Target sequence (inosine-5'-monophosphate dehydrogenase from Alphaproteobacteria, possibly a single domain): MLIRDILKKKGNKTITTSKETKIVDIAHILAKENIGAIVILEKEKVIGILSERDVVRGFIQKKSVRNTEVQELMTKNVFTCGLEDNNEDLLTLMVTKHFRHLPVIDKGKLVGVVSIGDLVKDRTKRLKKEIDQLKSYVTKSY

Starting binder sequence (a 113-residue nanobody): QVQLVESGGGLVQPGRSLRLSCAASGYDIEYSVMAWYRQAPGKQRELVASITPLSSTNYADSVKGRFTISRDNGKNTVYLQMNSLKPEDTAVYYCNVNATDYWGQGTQVTVSS

In silico complex, binder last:
């Protein structure tokens, strides 16, 4: 299964923000949209990613949370994947490299975000289907 | 600091080949979509080829079958092998961390008799 298929199941809504947005507003967005990370765009280009964990860290470390901007806490060295990447191989990469979220890029544009949870959910569903098919072969008619 | 440095451009006759290199520093190309773009005089910059972390590739129709994008993660370098070059391939070629503002300075490719 390809990342393209995962994004279809998730829906195509991609929530982004700008680097000047306050982290208190990001906390609200993450909770409202029920997402674990948000991509930061500038002039339609990916410049960073900020996770729930980053927001929590900011609340603890910063004296003026109200004035803390996304750009102060975001991960700037953002790694990405493509629509045609295989789910199973990408999950292995994400676990090995400790990537929890990856922006999905197609033809130079952000088209979505996938989480390790999205890929685990898909793998679990596919493994169960294979198990059920194998059980059917073993017990078929007999 | 992210830096991308292209090389391998030059003047060649139609039908010949060139190999472009893009050496990256301050960024691991292994874990991102990398792309080659080109811009001819008076035209908009256009996507030529891209490669994903799992080595899925995409090509502009005008270069399919002639160009091949690849990478060497050990050298942190992306390549564009350009075969059967045509005059319309004349452009400045840029390496890009796709969907970002991280661009190289470009390398000129000129294809003429």
């Amino acid at each position: 299964m390809l990342i393209r298929d995962i994004l279809k199941k998730k829906g195509n809504k991609t929530i982004t923000t700008s680097k000047e947005t306050k982290i208190v507003d990001i906390a609200h967005i993450l909770a409202k949209e029920n997402i674990g990370a948000i991509v930061i765009l500038e002039k339609e280009k990916v410049i960073g990613i900020l996770s729930e964990r980053d927001v929590v860290r900011g609340f603890i470390q910063k004296k003026s949370v109200r004035n803390t901007e996304v750009q102060e806490l975001m991960t700037k060295n953002v790694f990405t994947c493509g629509l045609e990447d295989n789910n199973e191989d990408l999950l292995t990469l994400m676990v090995t490299k400790h990537f929890r979220h990856l922006p999905v890029i197609d033809k130079g544009k952000l088209v979505g975000v996938v989480s390790i949870g999205d890929l685990v959910k898909d793998r679990t569903k596919r493994l169960k289907k294979e198990i059920d098919q194998l059980k059917s072969y073993v017990t078929k008619s007999y | 600091q992210v830096q991308l440095v292209e090389s391998g451009g030059g003047l060649v006759q139609p039908g010949r080949s060139l190999r472009l290199s893009c050496a990256a520093s301050g960024y691991d190309i292994e874990y991102s979509v990398m792309a080659w773009y080109r811009q001819a005089p008076g035209k908009q910059r256009e996507l030529v080829a891209s490669i994903t972390p799992l080595s899925s590739t995409n090509y502009a129709d005008s270069v399919k079958g002639r160009f091949t994008i690849s990478r060497d993660n050990g050298k942190n370098t992306v390549y564009l092998q350009m075969n059967s070059l045509k005059p319309e391939d004349t452009a400045v070629y840029y390496c890009n961390v796709n969907a970002t503002d991280y661009w190289g300075q470009g390398t000129q490719v000129t294809v003429s008799s």

The site centred on the target loop from N77 to N86, flanked by a helix carrying D89, L90, L93 and K97 and by strands carrying V46, I105 and K109. The binder's CDR1 lay along the loop, CDR2 sat near D85 and the helix, and CDR3 met the strands. Residues were numbered sequentially along each chain, without an antibody numbering scheme. Every structure and binding outcome here was computed, and none was measured. Each step made one substitution in the best design so far, called the parent sequence.

The first step was Y31G in CDR1. Binder Y31 had packed against target F79, L93, K97 and F99, hydrogen bonded to K97, and formed a backbone-to-backbone hydrogen bond with T80. For Y31G, predicted binding was lower. Of these contacts, glycine kept only the backbone bond. A new salt bridge from binder E30 to target K97 apparently could not make up for the missing ring.

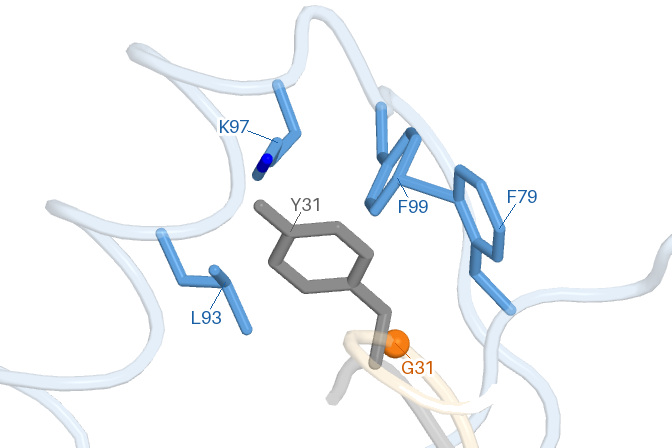
Y31G near target F79, L93, K97 and F99, with the old side chain in gray, the new residue in orange and target residues in blue. Here and below, any dashes link polar atoms that lie close in one sampled model; the text follows the consensus of the predictions, so the two can differ.

Y31N replaced the same tyrosine, which spanned the target from F79 to K97, with a small amide. With Y31N, the binder was predicted to rank below the parent sequence. Asparagine retained target F79 and the T80 backbone bond but lost L93, K97 and F99. It was probably too short and polar to cover this largely hydrophobic patch.

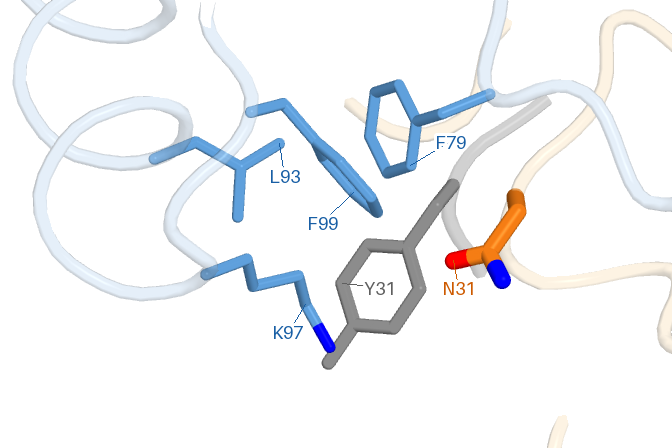
Y31N with target F79, L93, K97 and F99.

Y27S changed another CDR1 tyrosine, which had rested on target N77 and F79 and hydrogen bonded to the V78 backbone. The variant showed a large loss in predicted affinity. No reliable binding mode emerged, so new contacts could not be read. Serine presumably lacked the reach and flat surface to hold this end of the target loop.

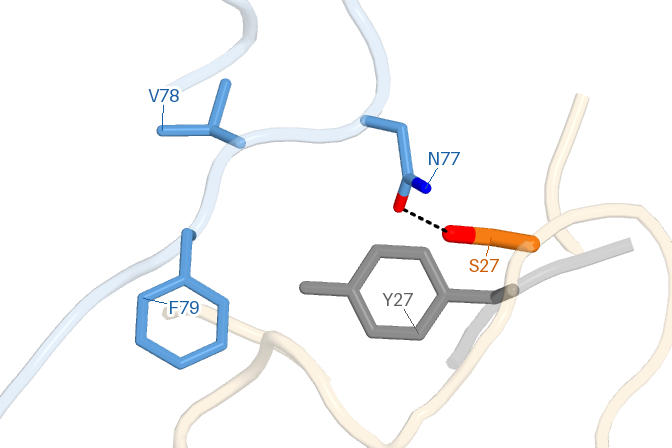
Y27S with target N77, V78 and F79.

L54P altered a CDR2 leucine that had packed against target D85, D89 and L90. Relative to the parent sequence, L54P was expected to bind much worse. The complex could not be modelled with confidence. Proline shortens the side chain, removes the backbone NH and restricts the loop's shape, any of which could have mattered.

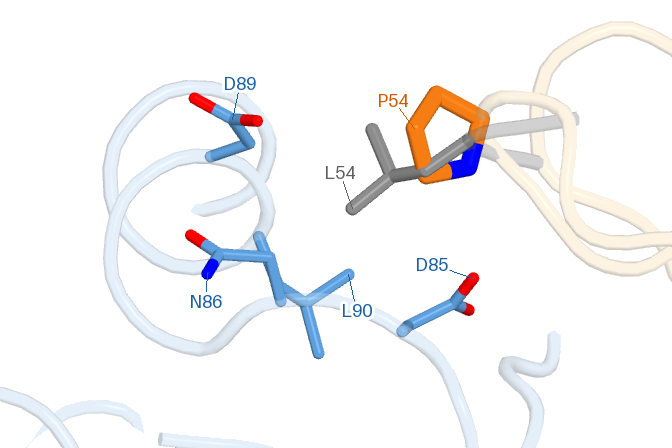
L54P, laid onto the parent's pose, with target D85, N86, D89 and L90.

N98E placed an acid in CDR3, where binder N98 had leaned on target I105. For N98E, predicted binding was higher, and the variant became the parent sequence. Glutamate gave up I105 and hydrogen bonded to the backbone of target G108, while binder S56 gained a bond to target D85. The longer side chain probably helped by reaching that backbone. Nearby target K107 and K109 might also favor a negative charge, although no salt bridge appeared.

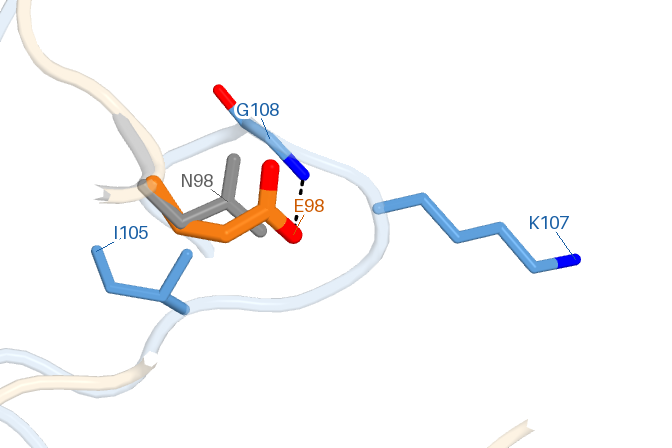
N98E with target I105, K107 and G108.

E30K reversed the charge of a CDR1 residue that had no consistent contact with the target. With E30K, the binder was predicted to rank far below the parent sequence. Lysine found no stable partner either, and binder P53 lost its packing on target T80. The contacts did not account for so large a drop.

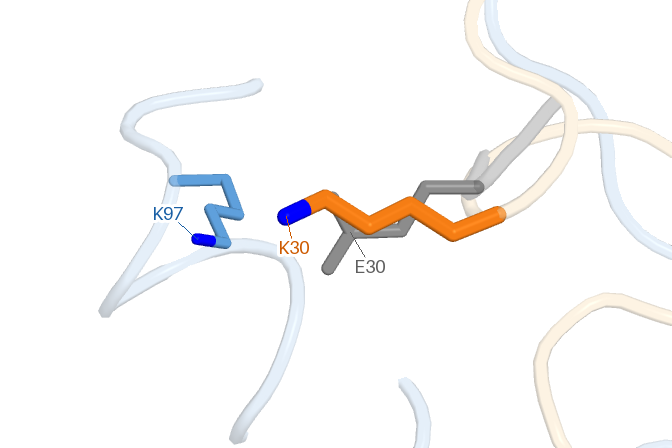
E30K with target K97.

T100V swapped a hydroxyl for a methyl group in CDR3, where binder T100 had only grazed target K45 and V46. The variant gave a large predicted affinity loss. Valine brushed target V46, V78 and T80, and CDR1 gained contacts while binder P53 and S56 lost some. The hydroxyl may have supported the shape of CDR3, but the contacts offered no clear explanation.

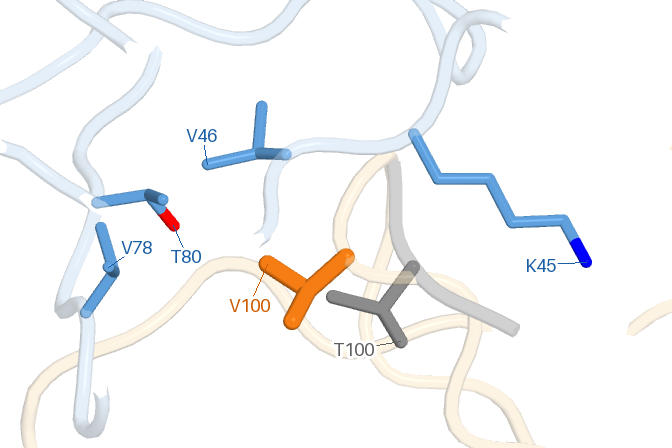
T100V with target K45, V46, V78 and T80.

P53M changed a CDR2 proline whose only packing partner in the parent was target T80. Relative to the parent sequence, P53M was expected to bind better, and it was carried forward alongside N98E. Methionine reached target L93, F99 and L102. Binder D28 gained a backbone hydrogen bond to target N77, while binder Y31 lost its bond to K97. The flexible, nonpolar chain probably filled a hydrophobic pocket that proline had left open.

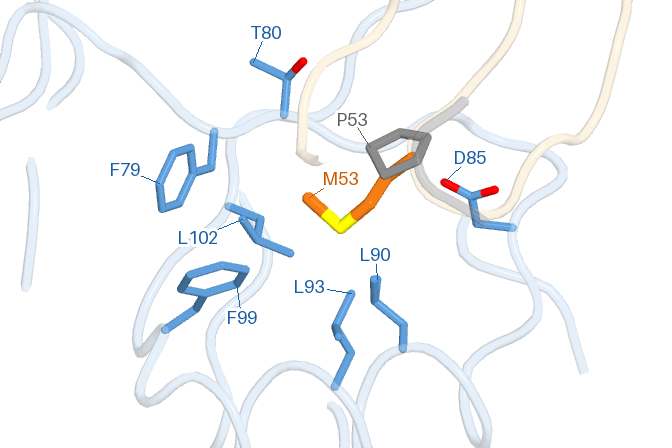
P53M with target F79, T80, D85, L90, L93, F99 and L102.

E30R returned to the CDR1 glutamate, which still had no lasting target contact. For E30R, predicted binding was higher, and it joined the parent sequence. Arginine made no regular contact itself, although binder D28 now packed on target F79 and binder M53 on target C81. The effect may have been indirect. Charge alone could not explain both this result and E30K, which had also been made in a different parent.

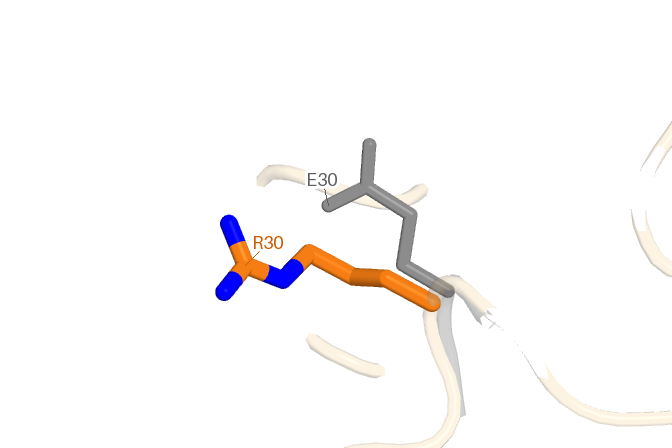
E30R, with no target residue close enough to be drawn.

T52N altered a CDR2 threonine that had packed on target G82 and hydrogen bonded to D85. With T52N, the binder was predicted to rank far below the parent sequence, and no dependable pose was found. Asparagine can also donate hydrogen bonds, so the loss suggested that threonine's compact shape and hydroxyl position mattered more than polarity alone.

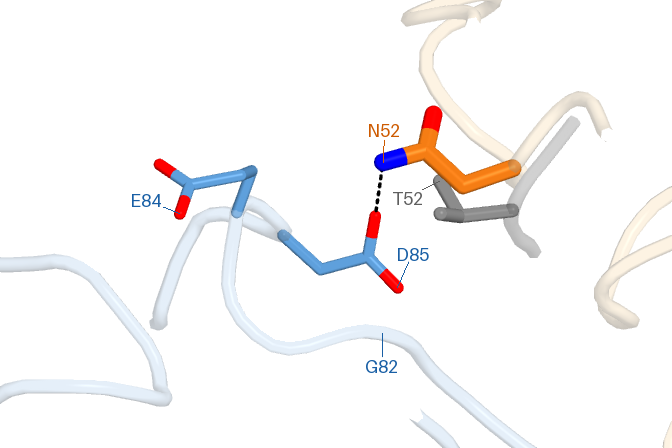
T52N with target G82, E84 and D85.

T52L put a nonpolar side chain in place of that threonine, beside target G82 and D85. The variant showed a predicted affinity loss. Leucine packed on target G82, E84 and D85 but could not make the hydrogen bond, and binder S56 lost its hold on E84. Extra packing against acidic residues seemed a poor exchange for these polar contacts.

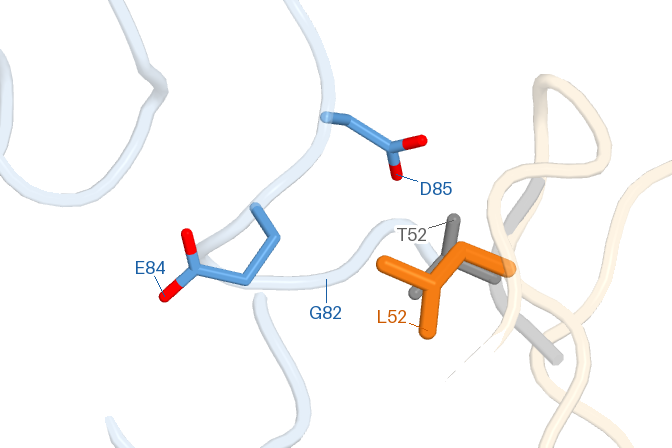
T52L with target G82, E84 and D85.

M53W enlarged the CDR2 methionine, which by then touched target F79, T80, C81, L90, L93, F99 and L102. Relative to the parent sequence, M53W was expected to bind much worse. Its placement on the target was uncertain. The rigid indole was probably too bulky for a pocket that had accommodated methionine.

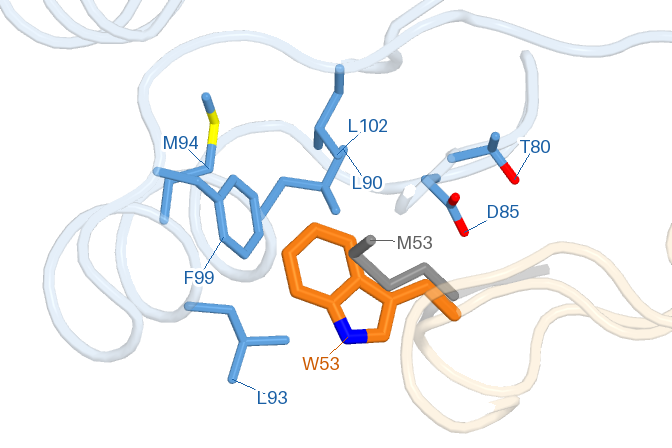
M53W with target T80, D85, L90, L93, M94, F99 and L102.

V33I added a methylene group in CDR1, where binder V33 had packed on target T80, C81 and I105 and bonded to T80 through its backbone. For V33I, predicted binding was much lower. Isoleucine kept all of these except the T80 packing. Binder D28 and M53 lost target F79, and binder T52 shifted its packing from G82 to D85. The added bulk may have nudged the neighboring loops out of a snug fit.

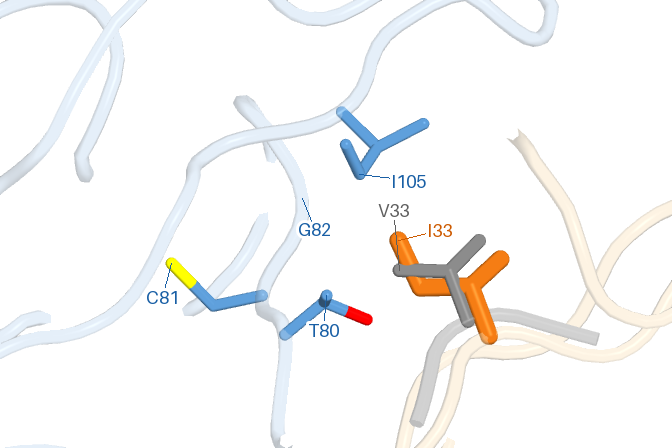
V33I with target T80, C81, G82 and I105.

L54N introduced an amide in CDR2, where binder L54 had packed on target D85, D89 and L90 and made a backbone hydrogen bond to D85. With L54N, the binder was predicted to rank far below the parent sequence. Asparagine kept the contacts with both acids but lost target L90, and binder D28 and Y31 also lost contacts. Together with L54P, this suggested a need for a nonpolar side chain long enough to reach L90.

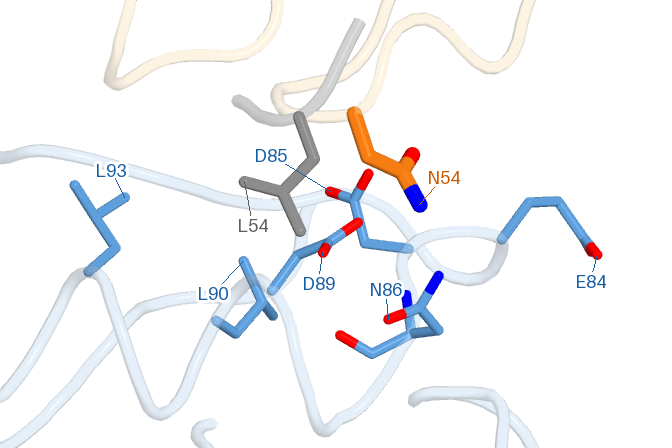
L54N with target E84, D85, N86, D89, L90 and L93.

T52R placed a long, basic side chain where binder T52 had touched target G82 and bonded to D85. The variant gave a large predicted affinity loss, with no trustworthy bound arrangement. Although target E84 and D85 offered opposite charges, arginine probably needed too much room. Every replacement tried here was larger than threonine, and each lacked its hydroxyl.

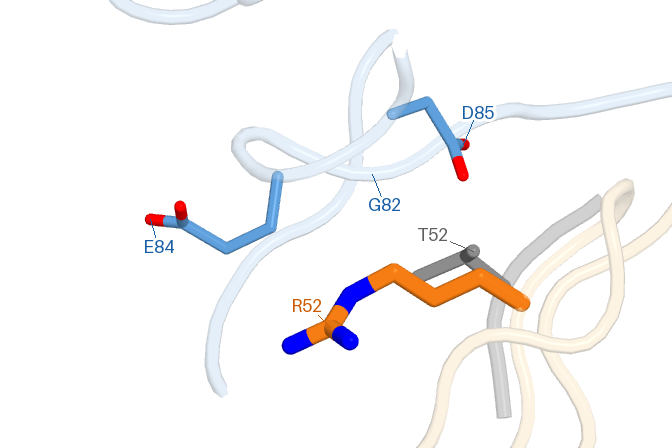
T52R with target G82, E84 and D85.

Y31I made the CDR1 tyrosine aliphatic, at a position that still covered target F79, L93, K97 and F99. Relative to the parent sequence, Y31I was expected to bind much worse. Isoleucine kept target F79, L93 and the T80 backbone bond but lost K97 and F99. Binder R30 came close to the like-charged target K97, and binder D28 and S32 lost contacts with the target loop. As with glycine and asparagine, the side chain apparently could not span the patch.

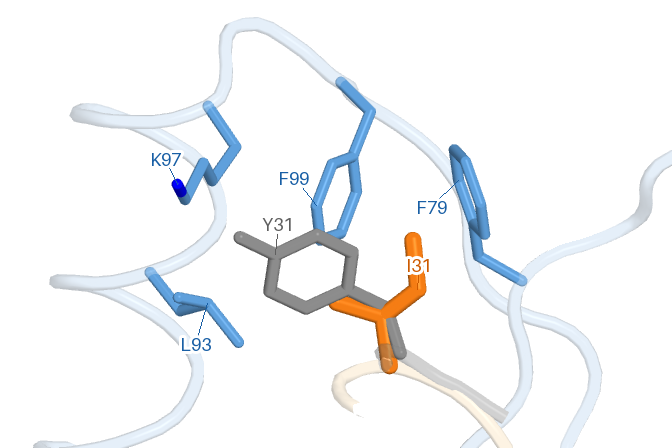
Y31I with target F79, L93, K97 and F99.

The best design carried E30R, P53M and N98E. It was predicted to bind far better than the starting sequence, and its interface was modelled with confidence.

Final binder sequence: QVQLVESGGGLVQPGRSLRLSCAASGYDIRYSVMAWYRQAPGKQRELVASITMLSSTNYADSVKGRFTISRDNGKNTVYLQMNSLKPEDTAVYYCNVEATDYWGQGTQVTVSS

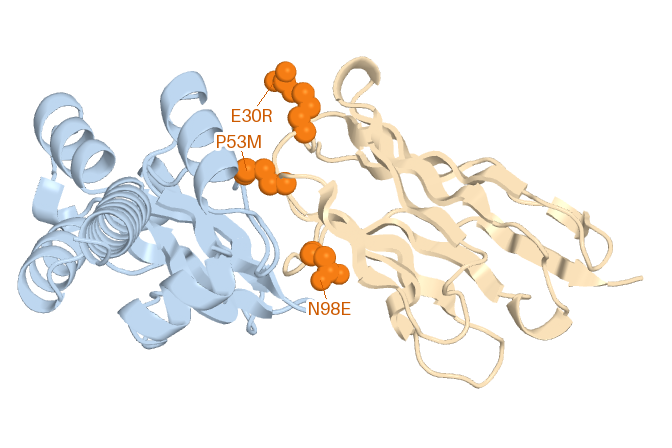
The whole final complex, with the target in pale blue, the binder in pale orange and the side chains that differ from the start as orange spheres.

Overall, the predictions favored a binder that covers the target's hydrophobic surface around F79, L90, L93, F99 and L102 while hydrogen bonding to nearby backbone at V46, V78, T80, E84 and G108. On the binder, that meant tyrosines at 27 and 31, a flexible methionine in the pocket at 53, and leucine at 54 against target L90. They also favored a compact valine at 33, threonine at 52 bonding to target D85, and glutamate at 98 reaching target G108. Arginine at 30 and threonine at 100 were preferred for reasons the contacts left unclear. The models argued against smaller side chains at 27 and 31, bulkier ones at 33 and 52, tryptophan at 53, proline or asparagine at 54, lysine at 30 and valine at 100.